# Nanobody mutations at the interface with FliT

The target is the flagellar protein FliT from *Ectothiorhodospira haloalkaliphila*.

Target sequence: MGQGVEDVLAAAAELERLARQRITWARRGEWDALVESEARRGELAARIRVDVFEGRDDLGRSLADRLTRIRDLDEELVPLLEQARDELAVELQKVQKKAAGARAYDRTSRGEKG

Starting nanobody, numbered sequentially along the chain: EVQLVESGGGVVQPGGSLRLSCAASGSIFSDYLVAWYRQAPGKQRELVALITSRGVIDSADSVKGRFTISRVNAKDTVYLQMNSLRPEDTALYYCYMDNIGRPGGPQYWGQGTLVTVSS

Backbone model:
């Protein structure tokens, strides 16, 4: 019972530290570190049990405030990921256009007729 | 019954330091989570720092790196070392003890010690 409260407090604190670190990784483009952190994030999140704080309103509110901060950090991460996705899509289009142009040029140079 | 007595509050300039103490009268200190809360005028009481019986520590982001909580179970005493104090740290500081080993277990509050950070 009391071990449950301590375990949740420790896991929530670590989850917030990880959430802040993931923002830093995203801003620096360190995507491998961010992806590798998903397993640990899931393990920590699975330990969060609010029911063990029944009858402890001040501790429960402190946990709720922390969980709100974690949610806000995770929401901040979303636009960073969307920007990276959009940048990759733009680069893929450039590669596809360059490859298509090279194929058209190569066919013309060899005297091939469509 | 457990009574909590805080001490160490006072008036200090920005950048200064204070050490708060909370002594518990009675027994059964070793199984308790111990925390410091603070309340500024017109604001809700907020967690400053806590330490569990197994040594798990948590603190508010606003005080991380500046405040350190510690406990000495043999003396039934908890401390809050407050460094690099800022005007926004001005508040009534409360000691809190919670027997988290019991569902709905006893929770105790001190009467508070005033910290004023003012130039």
């Amino acid at each position: 019972m009391g071990q449950g409260v301590e375990d949740v407090l420790a896991a929530a604190a670590e989850l917030e530290r990880l959430a802040r670190q993931r923002i830093t990784w995203a801003r620096r483009g360190e995507w491998d570190a961010l992806v590798e952190s998903e397993a640990r994030r899931g393990e920590l999140a699975a330990r969060i049990r609010v029911d063990v704080f029944e009858g402890r309103d001040d501790l429960g509110r402190s946990l709720a405030d922390r969980l709100t901060r974690i949610r806000d950090l995770d929401e901040e991460l979303v636009p960073l990921l969307e920007q990276a996705r959009d940048e990759l899509a733009v680069e893929l289009q450039k590669v596809q256009k360059k490859a298509a142009g090279a194929r058209a040029y190569d066919r013309t140079s060899r005297g091939e007729k469509g | 019954e457990v009574q909590l007595v805080e001490s160490g509050g006072g008036v200090v300039q920005p950048g200064g330091s204070l050490r708060l103490s909370c002594a518990a009268s009675g027994s059964i200190f070793s199984d308790y989570l111990v925390a410091w809360y603070r309340q500024a005028p017109g604001k809700q009481r907020e967690l400053v720092a806590l330490i569990t019986s197994r040594g798990v520590i948590d603190s508010a982001d606003s005080v991380k790196g500046r405040f350190t909580i510690s406990r000495v179970n043999a003396k039934d005493t908890v401390y809050l070392q407050m460094n690099s104090l800022r005007p926004e740290d001005t508040a009534l500081y409360y000691c809190y003890m919670d027997n988290i080993g019991r569902p709905g277990g006893p929770q105790y509050w001190g009467q508070g010690t005033l910290v004023t950070v003012s130039s």

Every structure and every effect on binding described here is predicted by computation, not measured.

## CDR3 and CDR2 at the target's N-terminus

What does I100->L + R102->T do to the starting design, our initial baseline? In the binder's CDR3, I100 rests against target G2, V5 and E6 and makes a backbone-to-backbone hydrogen bond with G2, while R102 has a backbone hydrogen bond with target R56. Computed binding is essentially unchanged, so the baseline stays. L100 keeps the old contacts and also reaches R56, and T102 keeps its hydrogen bond, which may explain the tolerance. In CDR2, S53 gains a hydrogen bond to target E6 as T52 and R54 lose theirs.

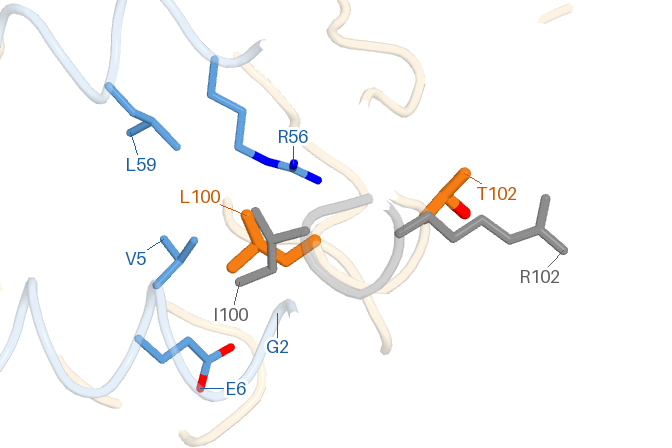
I100->L + R102->T near target G2, V5, E6 and R56, with old side chains in gray, new ones in orange and target residues in blue. Here and below, any dashes link polar atoms that lie close in one sampled model; the description keeps to bonds found in a majority of the models.

Can one small polar residue replace another, as in T52->N? This CDR2 threonine both touches and hydrogen-bonds to target E6. The candidate is far inferior by the score, and no reliable complex is predicted. Asparagine is longer and lacks threonine's methyl group, so it may fit poorly against this helix.

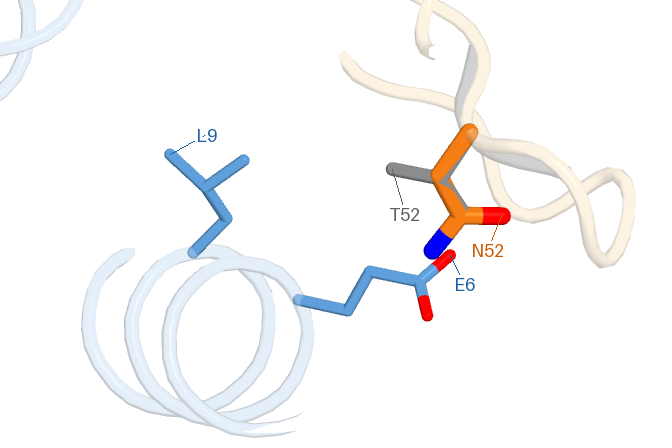
T52->N laid onto the baseline's pose, with target E6 and L9.

What about R54->V, in the same loop? Binder R54 lies against target E6, shares a backbone hydrogen bond with it, and forms salt bridges with E6 and D7. The mutation is expected to reduce affinity sharply. There is no trustworthy pose to inspect, but a short, neutral valine cannot pair with two carboxylates, and that loss is the likely cause.

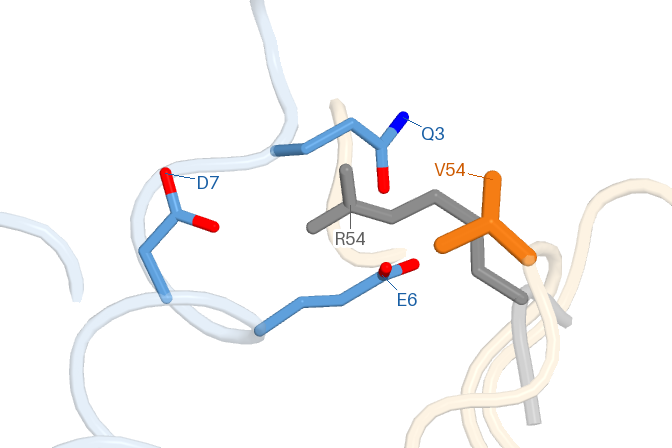
R54->V beside target Q3, E6 and D7.

## CDR3 between the target's R56 loop and N-terminus

Can an amide stand in for an acid in D98->Q? Binder D98 sits against target R56 and forms a salt bridge with it. Computed binding falls steeply, and the complex cannot be placed with confidence. Glutamine can still make hydrogen bonds, so the result suggests that R56 needs a negative charge here, a shorter side chain, or both.

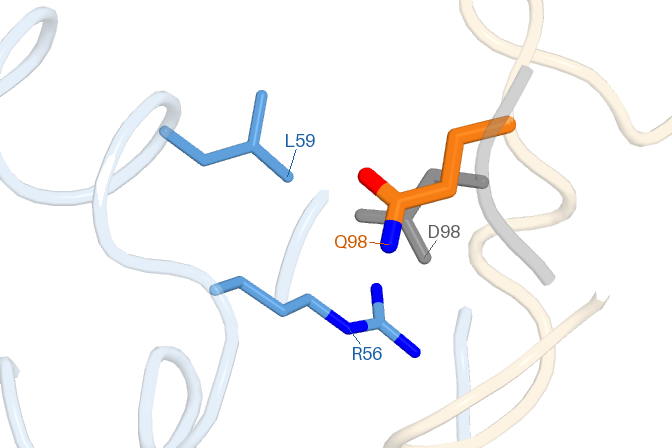
D98->Q beside target R56 and L59.

How does P103->S fare, given that the binder's proline leans on target M1? The modelled interface holds about level. Serine only grazes M1, which suggests that this contact with the very end of the target chain contributes little.

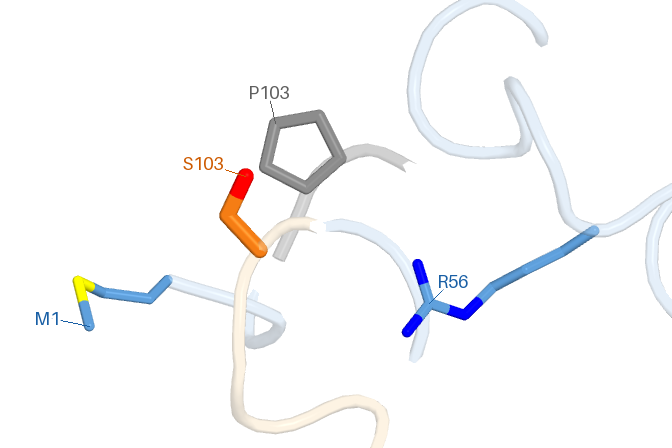
P103->S with target M1 and R56.

Would the somewhat larger side chain of P103->N be a different replacement for the proline against M1? By the score, it is on a par with the baseline. N103 keeps the M1 contact, and binder S53 gains a hydrogen bond to target E6. Meanwhile, binder R102 loses its bond to target R56, and binder K64 approaches the like-charged target R20. Neither candidate at 103 is kept, and the proline ring appears dispensable.

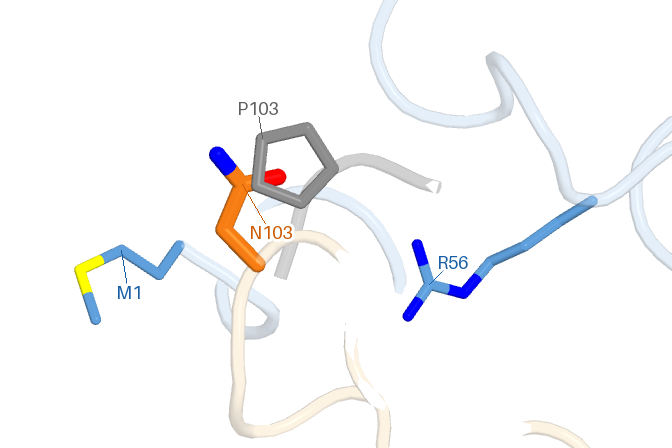
P103->N with target M1 and R56.

What happens when CDR3 takes two large aromatics, N99->W + G104->W? Binder N99 has a backbone hydrogen bond with target R56, which G104 only brushes. The modelled interface deteriorates badly, leaving no dependable pose. The indoles may crowd the target's loop, or the loss of glycine may distort CDR3, but the paired mutations cannot be judged separately.

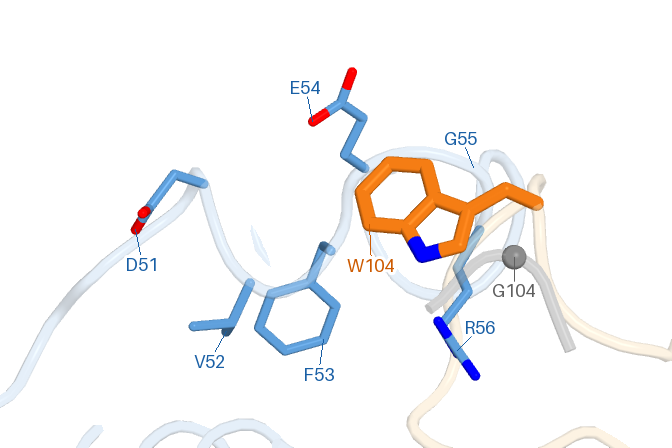
G104->W laid onto the baseline's pose, with target residues D51 through R56.

Is there room for a small side chain in G101->S? This binder glycine makes only glancing contact with target M1 and G2. Expected affinity is about the same, and the baseline stands. Serine just skims target G2 and Q3, so it seems to fit without adding anything useful.

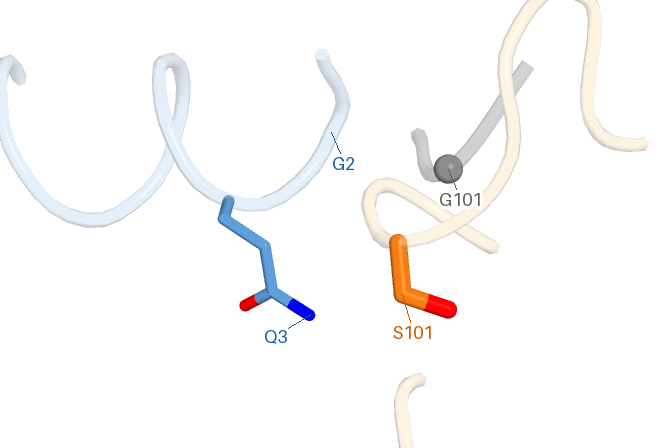
G101->S near target G2 and Q3.

What comes of V34->M + I100->L? V34, in CDR1, has no persistent contact with the target, while I100 covers target G2, V5 and E6. Computed binding goes up, and this candidate becomes the baseline.

M34 also stays off the target, and L100 again adds contact with R56. Binder S53 takes over from T52 in hydrogen-bonding to target E6, binder I57 gains a backbone hydrogen bond with target R66, and binder D58 bonds to target S62. Two framework contacts go: R45 with target D58, and L47 with target S62. Methionine may adjust the nanobody from within, but since I100->L was neutral alongside R102->T and neither mutation is tried alone, the credit belongs to the pair.

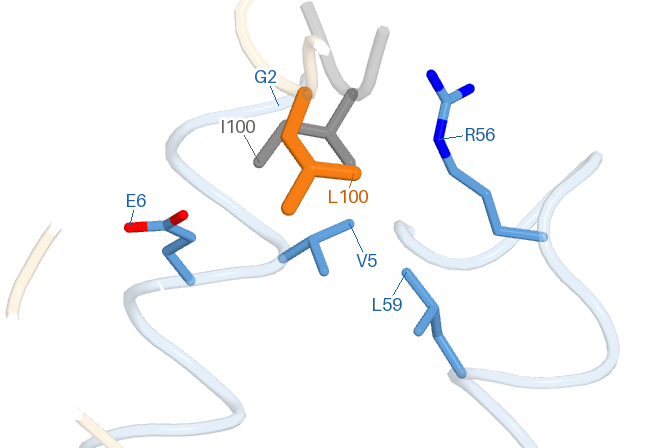
I100->L with target G2, V5, E6, R56 and L59.

How does an aromatic ring compare in L100->F? The leucine now spans target G2, V5, E6 and R56. The mutation is expected to reduce affinity. F100 retains V5 and G2, including the backbone bond, but loses E6 and R56. A flat, rigid ring apparently follows this surface less well than a branched aliphatic side chain.

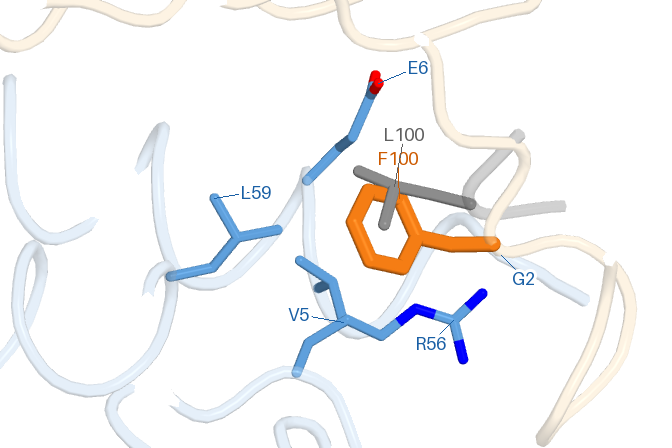
L100->F with target G2, V5, E6, R56 and L59.

## The three CDRs along the target's helices and their edges

What should we expect from L33->K + G105->Y? L33, in CDR1, makes a hydrophobic contact with target L59, and G105, in CDR3, is only in faint contact with target R56. The candidate is much inferior by the score and yields no credible pose. A charge against a leucine could be costly, as could a bulky ring in place of glycine; either or both may be responsible.

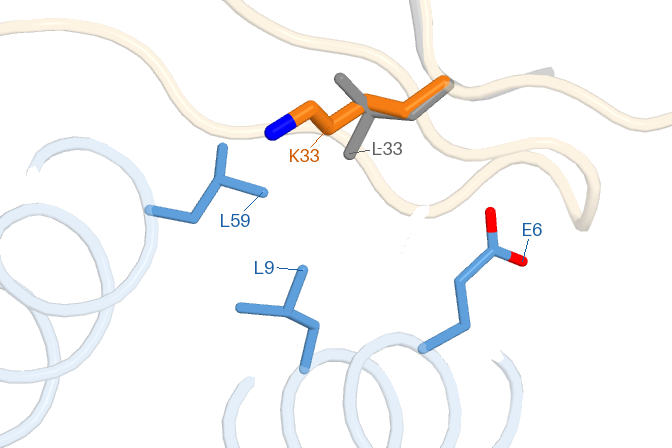
L33->K laid onto the baseline's pose, with target E6, L9 and L59.

Does adding a negative charge through S59->D matter? This CDR2 serine lies just within reach of target R69. Computed binding hardly moves, and serine stays. Aspartate remains equally peripheral and forms no salt bridge, so an opposite charge nearby seems insufficient without the geometry to pair.

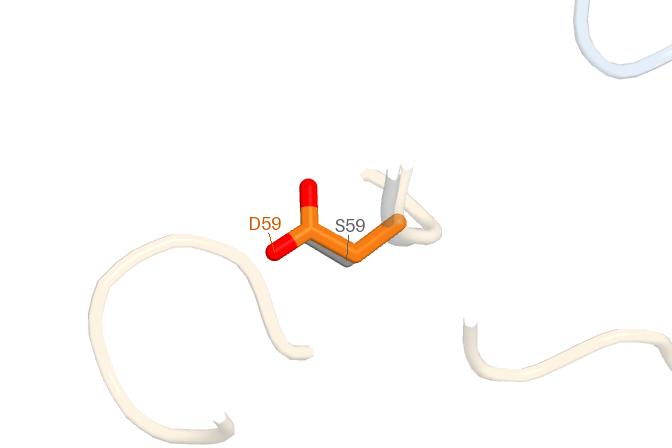
S59->D, with no target residue close enough to be drawn.

Where serine was tolerated, what does G101->W do? In the current baseline, this binder glycine scarcely meets target G2. The modelled interface deteriorates greatly, even though tryptophan now presses against G2. The added contact does not explain the loss; perhaps so large a side chain strains CDR3 or crowds the target's N-terminus.

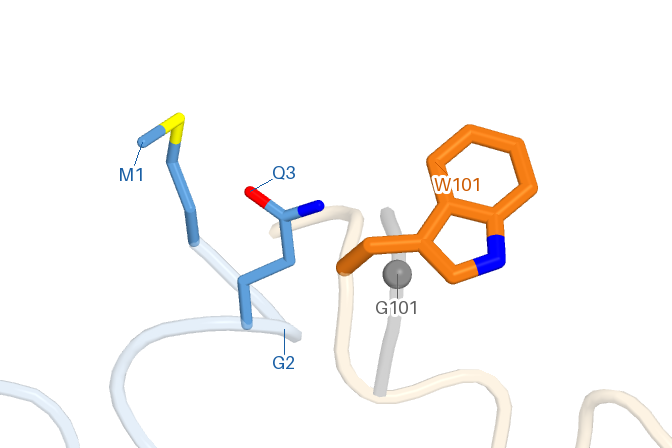
G101->W beside target M1, G2 and Q3.

And what of L33->Y on its own, exchanging the leucine that touches target L59 for an aromatic? Computed binding goes down a long way. Y33 still meets L59, but the arrangement around target E6 shifts. Binder S53 loses a backbone hydrogen bond to it, L100 loses contact with it, and the like-charged binder D31 draws close. New hydrogen bonds from T52 and R54 do not make up the difference. Together with the lysine candidate, this suggests that position 33 suits a compact, nonpolar side chain.

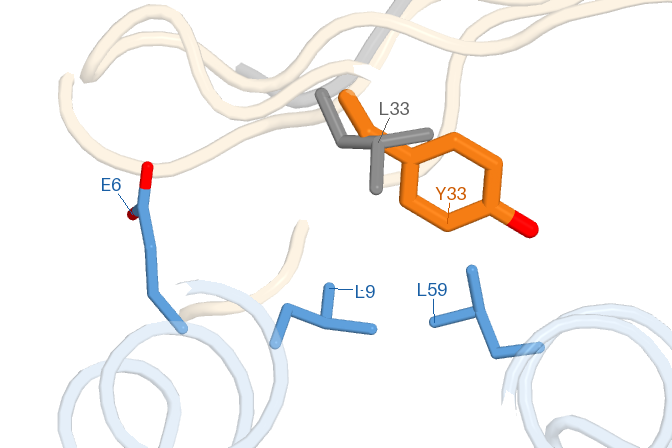
L33->Y with target E6, L9 and L59.

What follows from I57->S, at a CDR2 position that engages target R66 through its backbone? The candidate is superior by the score and is carried forward as the baseline. S57 keeps that hydrogen bond, and binder D58 loses its bond to target S62, so the contacts offer no explanation. Possibly a small polar residue is more comfortable here than isoleucine, or lets the loop settle differently.

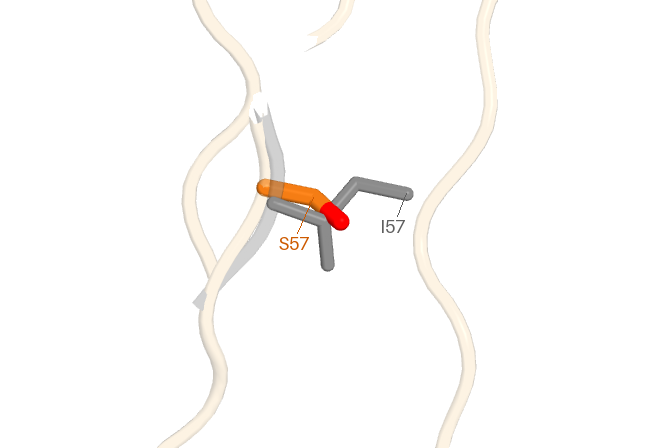
I57->S, with no target residue close enough to be drawn.

If binder R102 also uses a backbone hydrogen bond, in its case with target R56, what does R102->L change? It is expected to reduce affinity severely, and no convincing pose emerges. Threonine was tolerated here alongside I100->L in an earlier baseline, so the positive charge alone is an unlikely explanation. The loop may need a polar residue at this position.

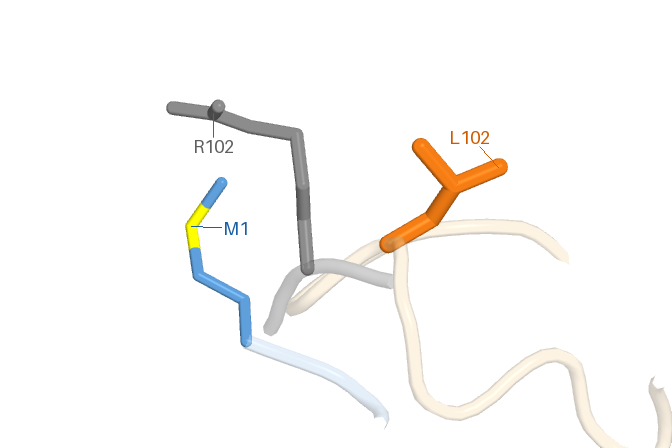
R102->L laid onto the baseline's pose, with target M1.

How about a charge next door, G101->D, where the glycine lightly touches target M1 and G2? The modelled interface is about as good as before, and glycine stays. D101 only grazes target R56, without a salt bridge. Binder P103 picks up target E54, while N99 loses its backbone bond to R56. Across serine, tryptophan and aspartate, size seems to matter more than charge at 101.

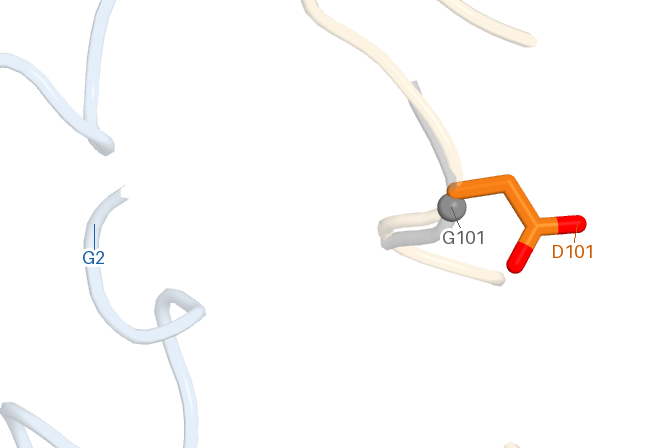
G101->D near target G2.

Can the interface take T52->Y + L100->W? Binder T52 now touches target E6 and L9, and L100 lies across target G2, V5, E6 and R56. Computed binding drops heavily, with no reliable placement of the nanobody. Neither mutation is isolated, but both positions have already responded poorly to larger residues, which makes crowding around E6 a plausible cause.

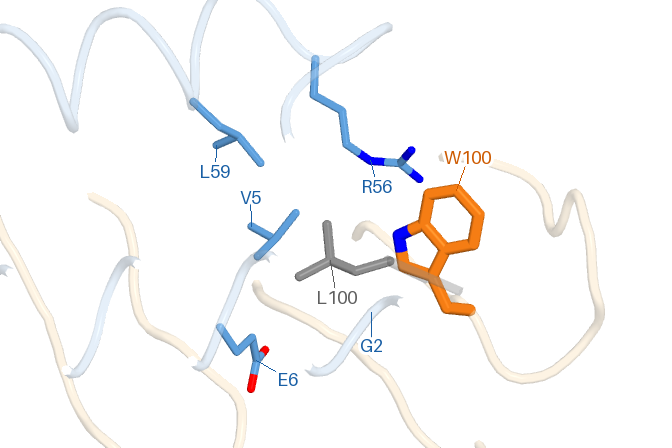
L100->W laid onto the baseline's pose, with target G2, V5, E6, R56 and L59.

What does a ring do in L50->F? This CDR2 leucine makes only marginal contact with target L9, L59 and S62. The mutation is expected to enhance affinity, and it is kept. F50 settles against both L9 and L59. Binder V56 gains contact with L9 as T52 gives it up, and framework L47 meets target D58. Phenylalanine probably fills a hydrophobic gap that leucine left partly open, whereas the aromatics at 33 and 100 replaced side chains already in close contact.

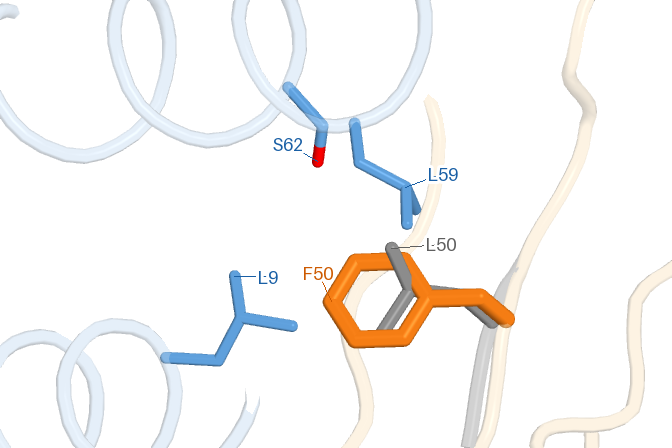
L50->F with target L9, L59 and S62.

## The interface as a whole

The best design overall carries V34->M + L50->F + I57->S + I100->L. It is far superior to the starting nanobody by the score, and its interface is predicted with confidence.

Final sequence: EVQLVESGGGVVQPGGSLRLSCAASGSIFSDYLMAWYRQAPGKQRELVAFITSRGVSDSADSVKGRFTISRVNAKDTVYLQMNSLRPEDTALYYCYMDNLGRPGGPQYWGQGTLVTVSS

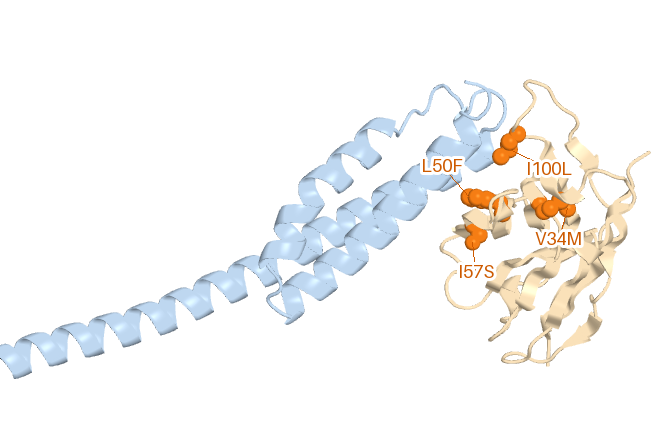
The final complex, with the target in pale blue, the binder in pale orange and the side chains that differ from the start as orange spheres.

So what does FliT want from a binder? The predictions favor a closely fitted hydrophobic patch with complementary charges around it. Target L9 and L59 take a phenylalanine at binder position 50, flanked by a compact leucine at 33 and by V56 against target L9 and A10. A branched aliphatic residue at 100 covers target V5, E6 and R56.

Among the polar contacts, the predictions favor a positive residue at 54 for target E6 and D7, with the small hydroxyl residues T52 and S53 beside E6, and a short acid at 98 for target R56. Binder D58 and D61 pair with the target's R66/R69 patch, and binder Y37 hydrogen-bonds to target D58, although no mutation tests these. Serine is preferred to isoleucine at 57, and methionine at 34 is supported only together with L100. Positions 59 and 103 accept the polar replacements tried, and 101 accepts small residues.

The predictions argue against removing the charges at 54 and 98, enlarging 52, placing leucine at 102, or putting aromatics at 33, 100 or 101. On this target, they favor added bulk where it fills an open hydrophobic space, as between L9 and L59.